Interviewer: The target is the HTH-type transcriptional regulator Rgg C-terminal domain-containing protein from Fundicoccus ignavus, possibly just one domain of it.

Target sequence: MMNLINYFLEANHLAPVSSLIKDVDQVLINQNYFYDKNRLNYLKGVYKIKIGKIEEGKQLCQEAIRLMAHFGAMDIANILQTEFDTLLQDSQP

Starting minibinder: HLRRAAGRFINIARRYMRQLEALLESGRLDEPLRELAREAIGNLRAAVADLRASLRAGDDEQTRKNISNLKAIASSSKILIDHFEEEVS

Structure prediction before any mutation:
Amino acid sequence: MMNLINYFLEANHLAPVSSLIKDVDQVLINQNYFYDKNRLNYLKGVYKIKIGKIEEGKQLCQEAIRLMAHFGAMDIANILQTEFDTLLQDSQP
Amino acid sequence: HLRRAAGRFINIARRYMRQLEALLESGRLDEPLRELAREAIGNLRAAVADLRASLRAGDDEQTRKNISNLKAIASSSKILIDHFEEEVS
């Protein structure tokens, strides 16, 4: 499910993304998976940035990265940080 | 009740699994899309198995959660199927 969201975000095919986020949120409420919840929050942030809600999206991405690092998922946090930095460079003048 | 709702979503999930399998067998999907289809089939199959298990156990609360999960997974699978139908048409 999250791989599908990432596929559409990378392709800039944004129309189905909000519905997919809602579906994944519903699954994660019932399962309480920490890593999946933070990965989804990162992807929500990317979506917000791509629809023009830049500061809201930045905050979501940064919080997800911070929590990954805080709980020891440093490899994931580093990957997401690199992708986040690239995303912001592409959205800057 | 819960059994009737579960049966409906199991039938929907099995239909979507057959549609995704047919798309894979068609040879028309590029490798990234093929991996998404395989993942969706796996998620549908696991969600059906979880739902059937909680039904057998008589665990109504877990059954309600499993119906909700299957419903969400079926919804995302339908979005994927619709995307494939647009791309290959």

Every structure and outcome here comes from computer prediction, not from measurement.

In the binder's third helix, N69 hydrogen-bonds to target N30, I73 rests against target M1, and H83 against target F8. Is N69M+I73L+H83K predicted to be affinity-enhancing, affinity-reducing or neutral?

Designer: Affinity-reducing, in the prediction. The mutant has no reliable placement on the target. Losing a hydrogen bond or trading a ring for a flexible, charged chain could matter, but the mutations can't be judged separately. The starting design remains the current lead.

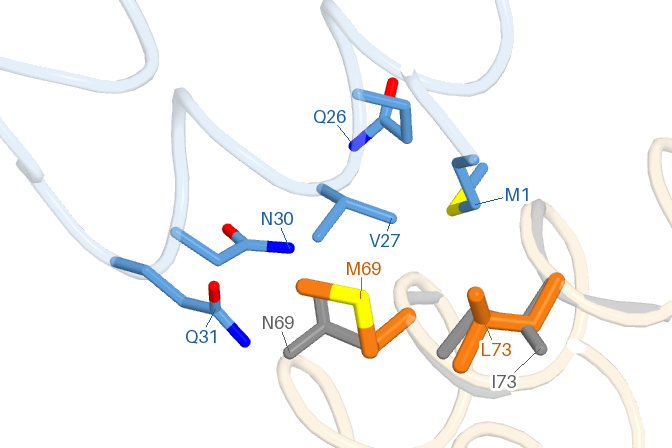
Binder N69M and I73L laid onto the earlier pose near target M1, Q26, V27, N30 and Q31, with old side chains gray, new ones orange and target residues blue. Here and below, any dashes link polar atoms that lie close in one sampled model; the discussion ignores those that don't recur across predictions.

Interviewer: Binder P32, in the second helix, has no lasting target contact, while N69 bonds to target N30. Does P32Q+N69E strengthen binding?

Designer: Yes, predicted binding strengthens, and this becomes the current lead. Q32 lies against target Y7, E69 trades the N30 bond for contact with target V27, and binder H83 gains a hydrogen bond to Y7. Fuller engagement of that tyrosine may explain the gain, though neither mutation can take sole credit.

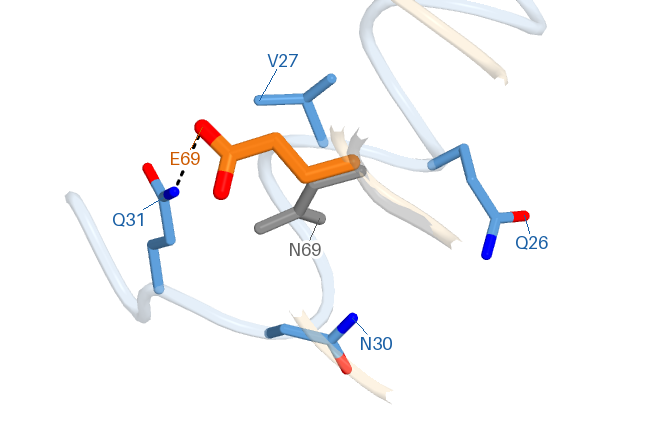
Binder N69E beside target Q26, V27, N30 and Q31.

Interviewer: Binder L33 touches target Y7, and H83 bonds to Y7 while contacting it and F8. Rate L33W+H83Y: helps, hurts or neutral?

Designer: It hurts predicted binding badly, leaving no dependable bound arrangement. Both replacements are larger, so they may crowd the space around Y7.

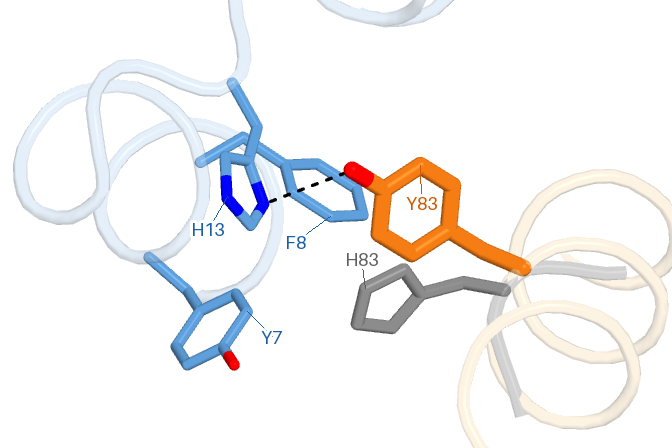
Binder H83Y with target Y7, F8 and H13.

Interviewer: Along the binder's third helix, E69 meets target V27, A72 sits against target D23 and Q26, and S75 hydrogen-bonds to D23. How would you classify E69I+A72S+S75E?

Designer: Neutral in predicted affinity, so the current lead stays. I69 only grazes target V27 and N30, and S72 keeps the D23 contact. E75 puts a negative charge near that aspartate, and binder S76 loses its backbone hydrogen bond to it. Those changes look unfavorable, and the contacts don't explain why they are tolerated.

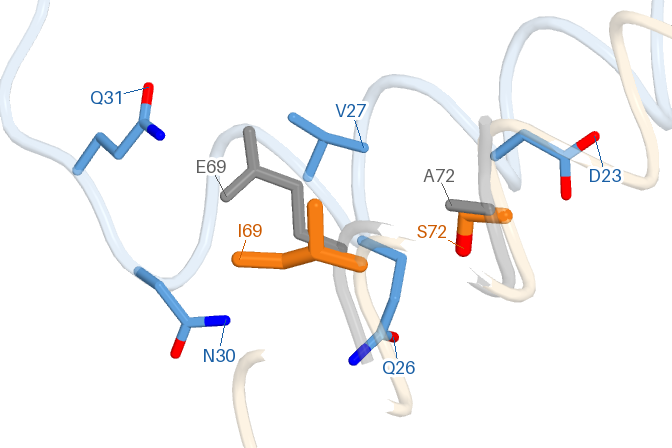
Binder A72S and E69I near target D23, Q26, V27, N30 and Q31.

Interviewer: Binder L36, in the second helix, nestles against target N3, L4 and Y7, and A72 against target D23 and Q26. Does L36Q+A72G improve binding?

Designer: No, predicted binding gets much weaker, and no convincing complex forms. Glutamine brings a polar amide into a largely hydrophobic contact, while glycine removes a methyl group and tends to loosen helices. Either could be responsible.

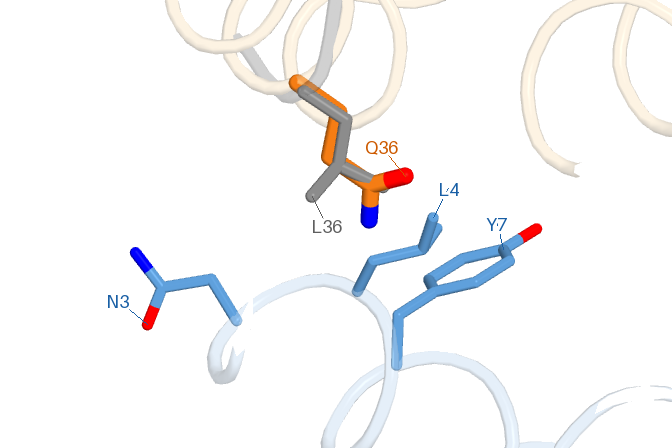
Binder L36Q laid onto the earlier pose beside target N3, L4 and Y7.

Interviewer: Binder L33 and L36 both contact target Y7, with L36 also reaching N3 and L4, and binder S75 bonds to target D23. Does L33D+L36K+S75Y help, hurt or change little?

Designer: It hurts greatly in the prediction, and the binder's position becomes uncertain. Burying charges where the leucines were is probably costly, although the bulky tyrosine at 75 may contribute.

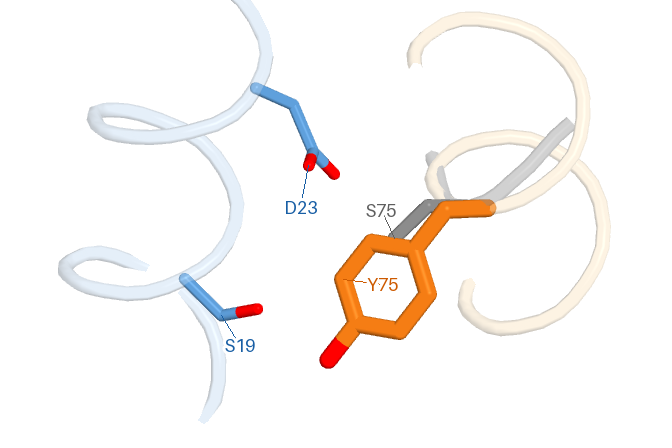
Binder S75Y laid onto the earlier pose near target S19 and D23.

Interviewer: S89, at the binder's C-terminus, makes no consistent target contact. Which class does S89A fall into?

Designer: Neutral, as modelled. Alanine doesn't engage the target either, so the lost hydroxyl seems unimportant. The mutation isn't kept.

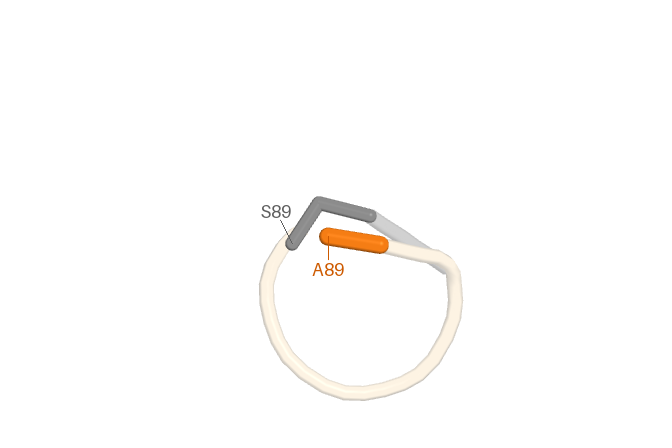
Binder S89A, with no target residue close enough to draw.

Interviewer: Binder S76, in the third helix, touches target M1 and has a backbone hydrogen bond with target D23. Does S76I strengthen binding?

Designer: Yes, it strengthens predicted binding and joins the current lead. Isoleucine contacts target M1, L20, D23 and V24, although binder E39 stops leaning on target N3. This lone mutation earns the credit, probably because its branched hydrocarbon fills a mostly hydrophobic hollow that serine left open.

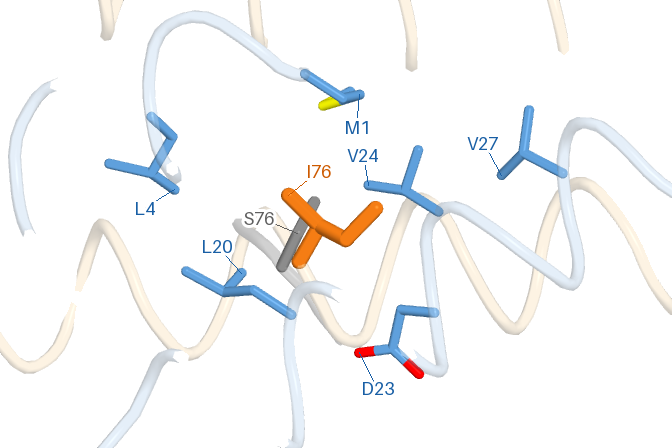
Binder S76I among target M1, L4, L20, D23, V24 and V27.

Interviewer: Binder E39, in the second helix, now hydrogen-bonds to the backbone of target M1. How do you rate E39Y?

Designer: It hurts predicted binding severely, and the mutant finds no trustworthy pose. The carboxylate probably suits the backbone at the start of the target chain better than a bulky, uncharged ring does.

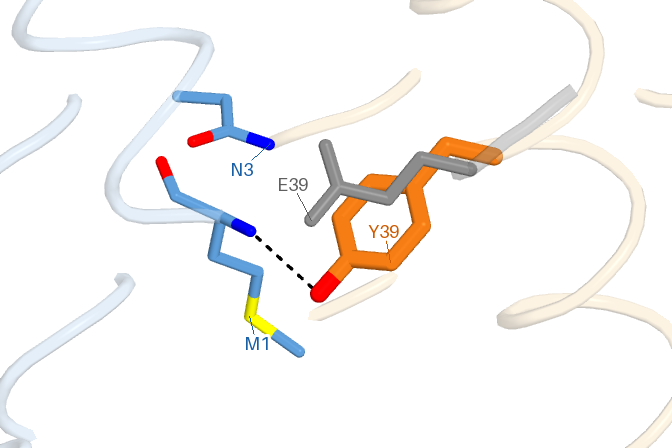
Binder E39Y near target M1 and N3.

Interviewer: Binder A53, further along that helix, has no regular contact with the target. Is A53S affinity-enhancing, affinity-reducing or neutral?

Designer: Neutral, by prediction. Serine is similarly small and also stays clear of the target. The current lead keeps alanine.

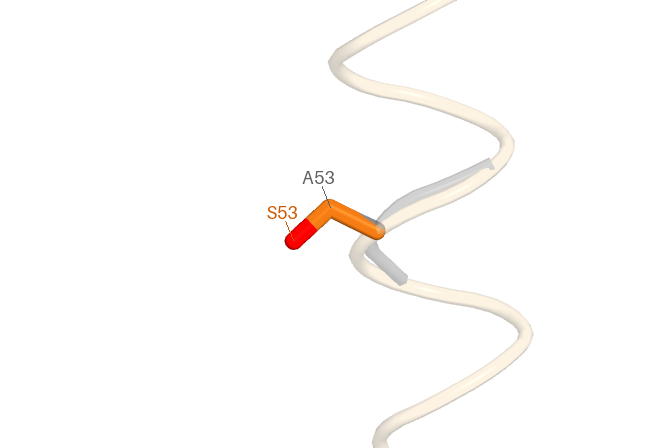
Binder A53S, with no target residue within drawing range.

Interviewer: Binder R52 lies off the interface, E69 now just brushes target V27 and Q31, and H83 bonds to target Y7 while contacting it and F8. Does R52E+E69T+H83F make binding stronger?

Designer: No, it is predicted to be far weaker. E52 stays off the target, T69 hydrogen-bonds to target N30, and F83 contacts target Y7, F8 and H13 without the Y7 bond. Binder S68 switches its hydrogen bond from target Q26 to N30, binder K65 swaps its packing against N30 for a backbone bond, and binder I79 reaches target P16. That suggests the helix shifts, so new hydrogen bonds needn't mean a better fit.

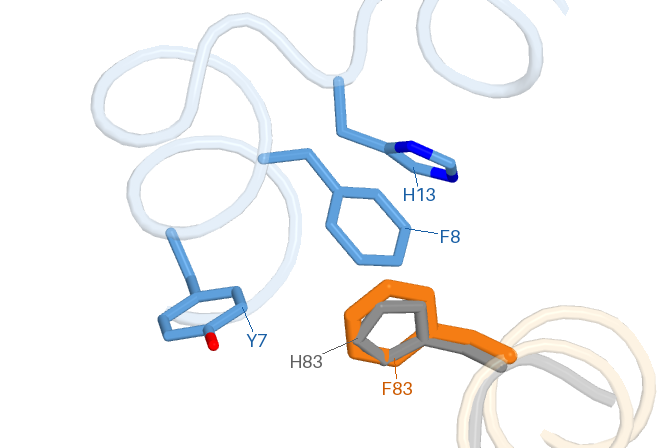
Binder H83F beside target Y7, F8 and H13.

Interviewer: Neither G7, in the binder's first helix, nor R52, in its second, has a steady partner on the target. What's your rating of G7L+R52Q?

Designer: Neutral in the prediction, and neither is adopted. Both new side chains remain outside the interface, which may be why they matter little.

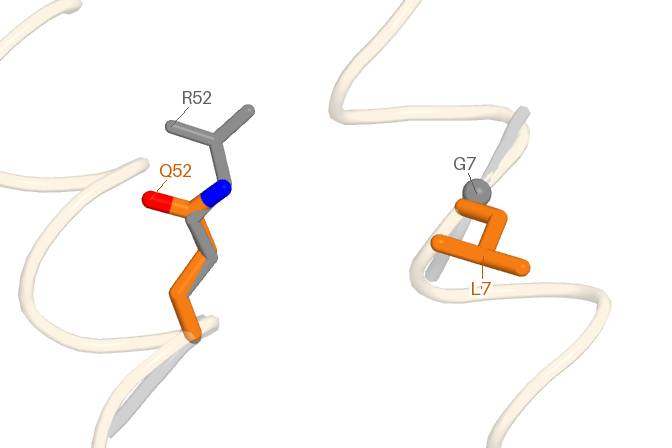
Binder G7L and R52Q, with no target residue near enough to show.

Interviewer: Binder H1 is at the N-terminus, Q19 in the first helix and F84 in the third, all without persistent target contacts. Classify H1S+Q19M+F84L.

Designer: Affinity-enhancing, as predicted, so all three enter the current lead. None of the new residues holds a target contact, so the contacts don't explain the gain. An effect on the binder's own fold is possible.

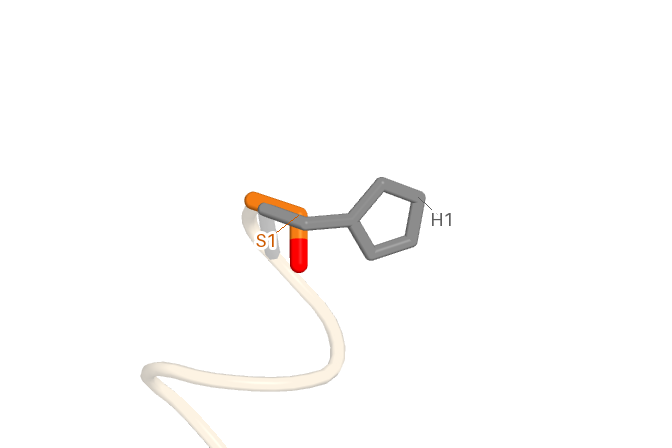
Binder H1S, with no target residue close enough to appear.

Interviewer: Binder I79, in the third helix, rests on target F8 and L20. Does I79G strengthen binding?

Designer: No, modelled binding gets weaker. Glycine loses those contacts, presumably leaving hydrophobic target surface uncovered, and it may also make the helix more flexible.

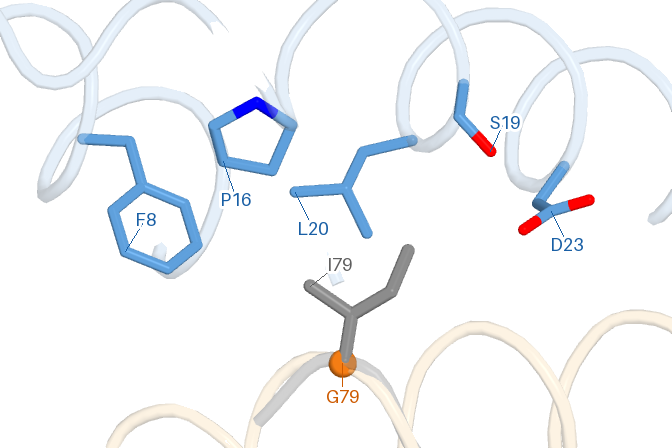
Binder I79G facing target F8, P16, S19, L20 and D23.

Interviewer: Binder E39 bonds to the target's M1 backbone, E69 skims target V27 and Q31, and A72 fits against target D23 and Q26. Helps, hurts or neutral for E39K+E69K+A72I?

Designer: It hurts by a wide margin in the prediction. Neither lysine keeps a target contact. I72 touches target D23, Q26 and V27, but binder S68 loses its bond to Q26 and binder I76 loses target V24. The larger residue may wedge the helix away, and the charge reversals could also be costly.

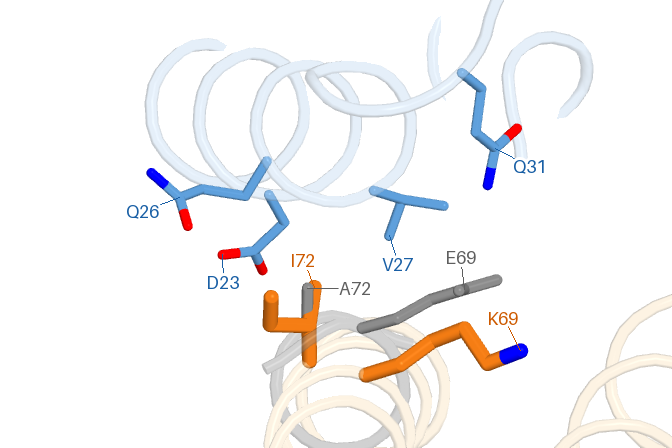
Binder A72I and E69K near target D23, Q26, V27 and Q31.

Interviewer: With binder E39 bonded to the target's M1 backbone and I79 against target F8 and L20, how does E39Y+I79V classify?

Designer: Affinity-reducing, as computed. V79 retains F8 and L20, whereas Y39 makes only glancing contact with M1 and lacks the hydrogen bond. Since E39Y was unfavorable alone, it is the likelier cause, though that doesn't show valine is harmless.

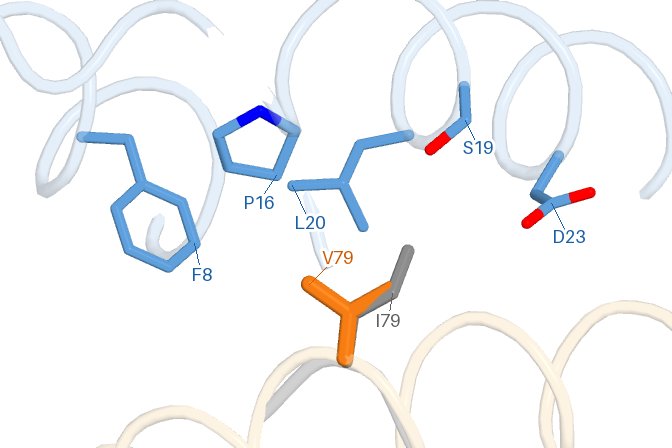
Binder I79V with target F8, P16, S19, L20 and D23.

Interviewer: Binder S68 hydrogen-bonds to target Q26, I76 sits among target M1, L20, D23 and V24, and H83 engages target Y7 and F8. Does S68H+I76R+H83L improve binding?

Designer: No, predicted binding drops sharply, with no credible docked structure. A long, charged arginine in the hydrophobic hollow is a natural suspect, even with D23 nearby, but the other mutations also replace hydrogen-bonding residues.

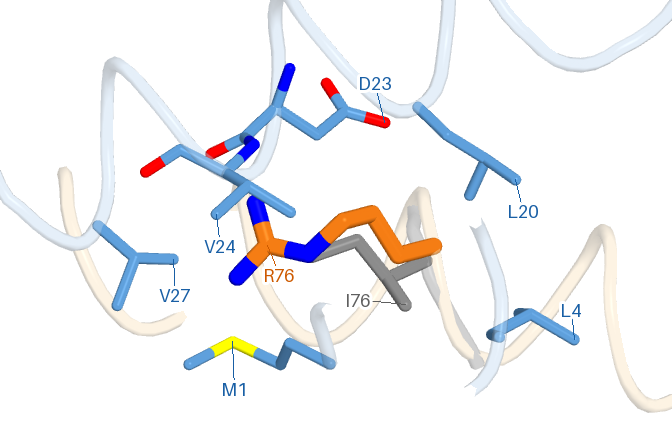
Binder I76R laid onto the earlier pose among target M1, L4, L20, D23, V24 and V27.

Interviewer: Binder M19 is away from the interface, and H83 bonds to target Y7 while lying against it and F8. How do you rate M19Q+H83F?

Designer: Neutral in predicted binding, so the current lead stands. Q19 stays off the target, and F83 contacts target Y7, F8 and H13. Broader ring contact may offset the missing hydrogen bond. This also suggests that H83F wasn't the main problem in R52E+E69T+H83F, and that M19 isn't essential.

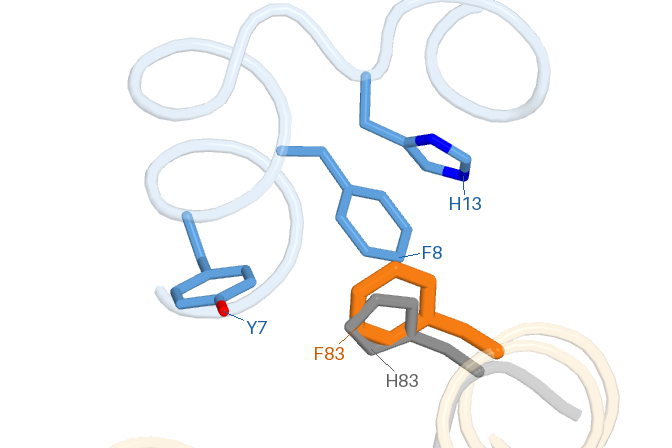
Binder H83F against target Y7, F8 and H13.

Interviewer: Which design comes out best overall?

Designer: The one carrying H1S+Q19M+P32Q+N69E+S76I+F84L. It is predicted to bind far better than the start, with a confidently modelled interface.

Final sequence: SLRRAAGRFINIARRYMRMLEALLESGRLDEQLRELAREAIGNLRAAVADLRASLRAGDDEQTRKNISELKAIASISKILIDHLEEEVS

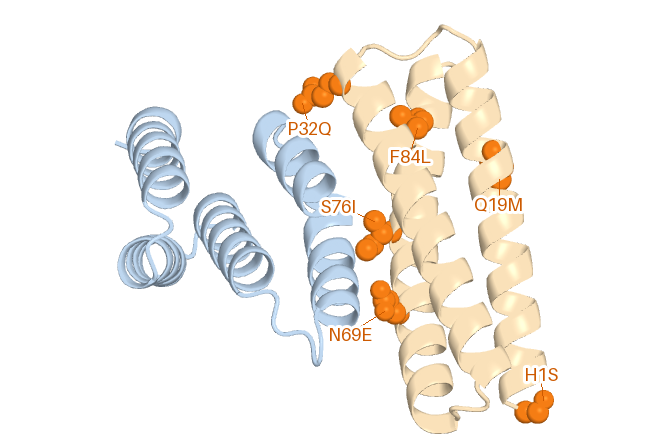
The whole final complex, with the target pale blue, the binder pale orange and side chains that differ from the start as orange spheres.

Interviewer: What does this target want from a binder?

Designer: The predictions favor a hydrophobic face built from the binder's second and third helices. The clearest evidence is for isoleucine at 76, against target M1, L20, D23 and V24, and a nonpolar side chain at 79, covering target F8 and L20. Binder Q32, L33 and L36 gather around target Y7, with L36 and L80 meeting target L4 and I73 meeting target V27. At binder 83, histidine or phenylalanine appears to suit target Y7 and F8.

Around that face, they favor binder E39 bonding to the target's M1 backbone and a small residue at binder 72. Binder S68 and S75 bond to target Q26 and D23, although the S75 bond appears dispensable.

They argue against tyrosine at binder 39 and glycine at 79. Less certainly, because those mutations came in groups, they discourage charged or polar replacements for binder L33 and L36, arginine at 76, and extra bulk at 33 or 72.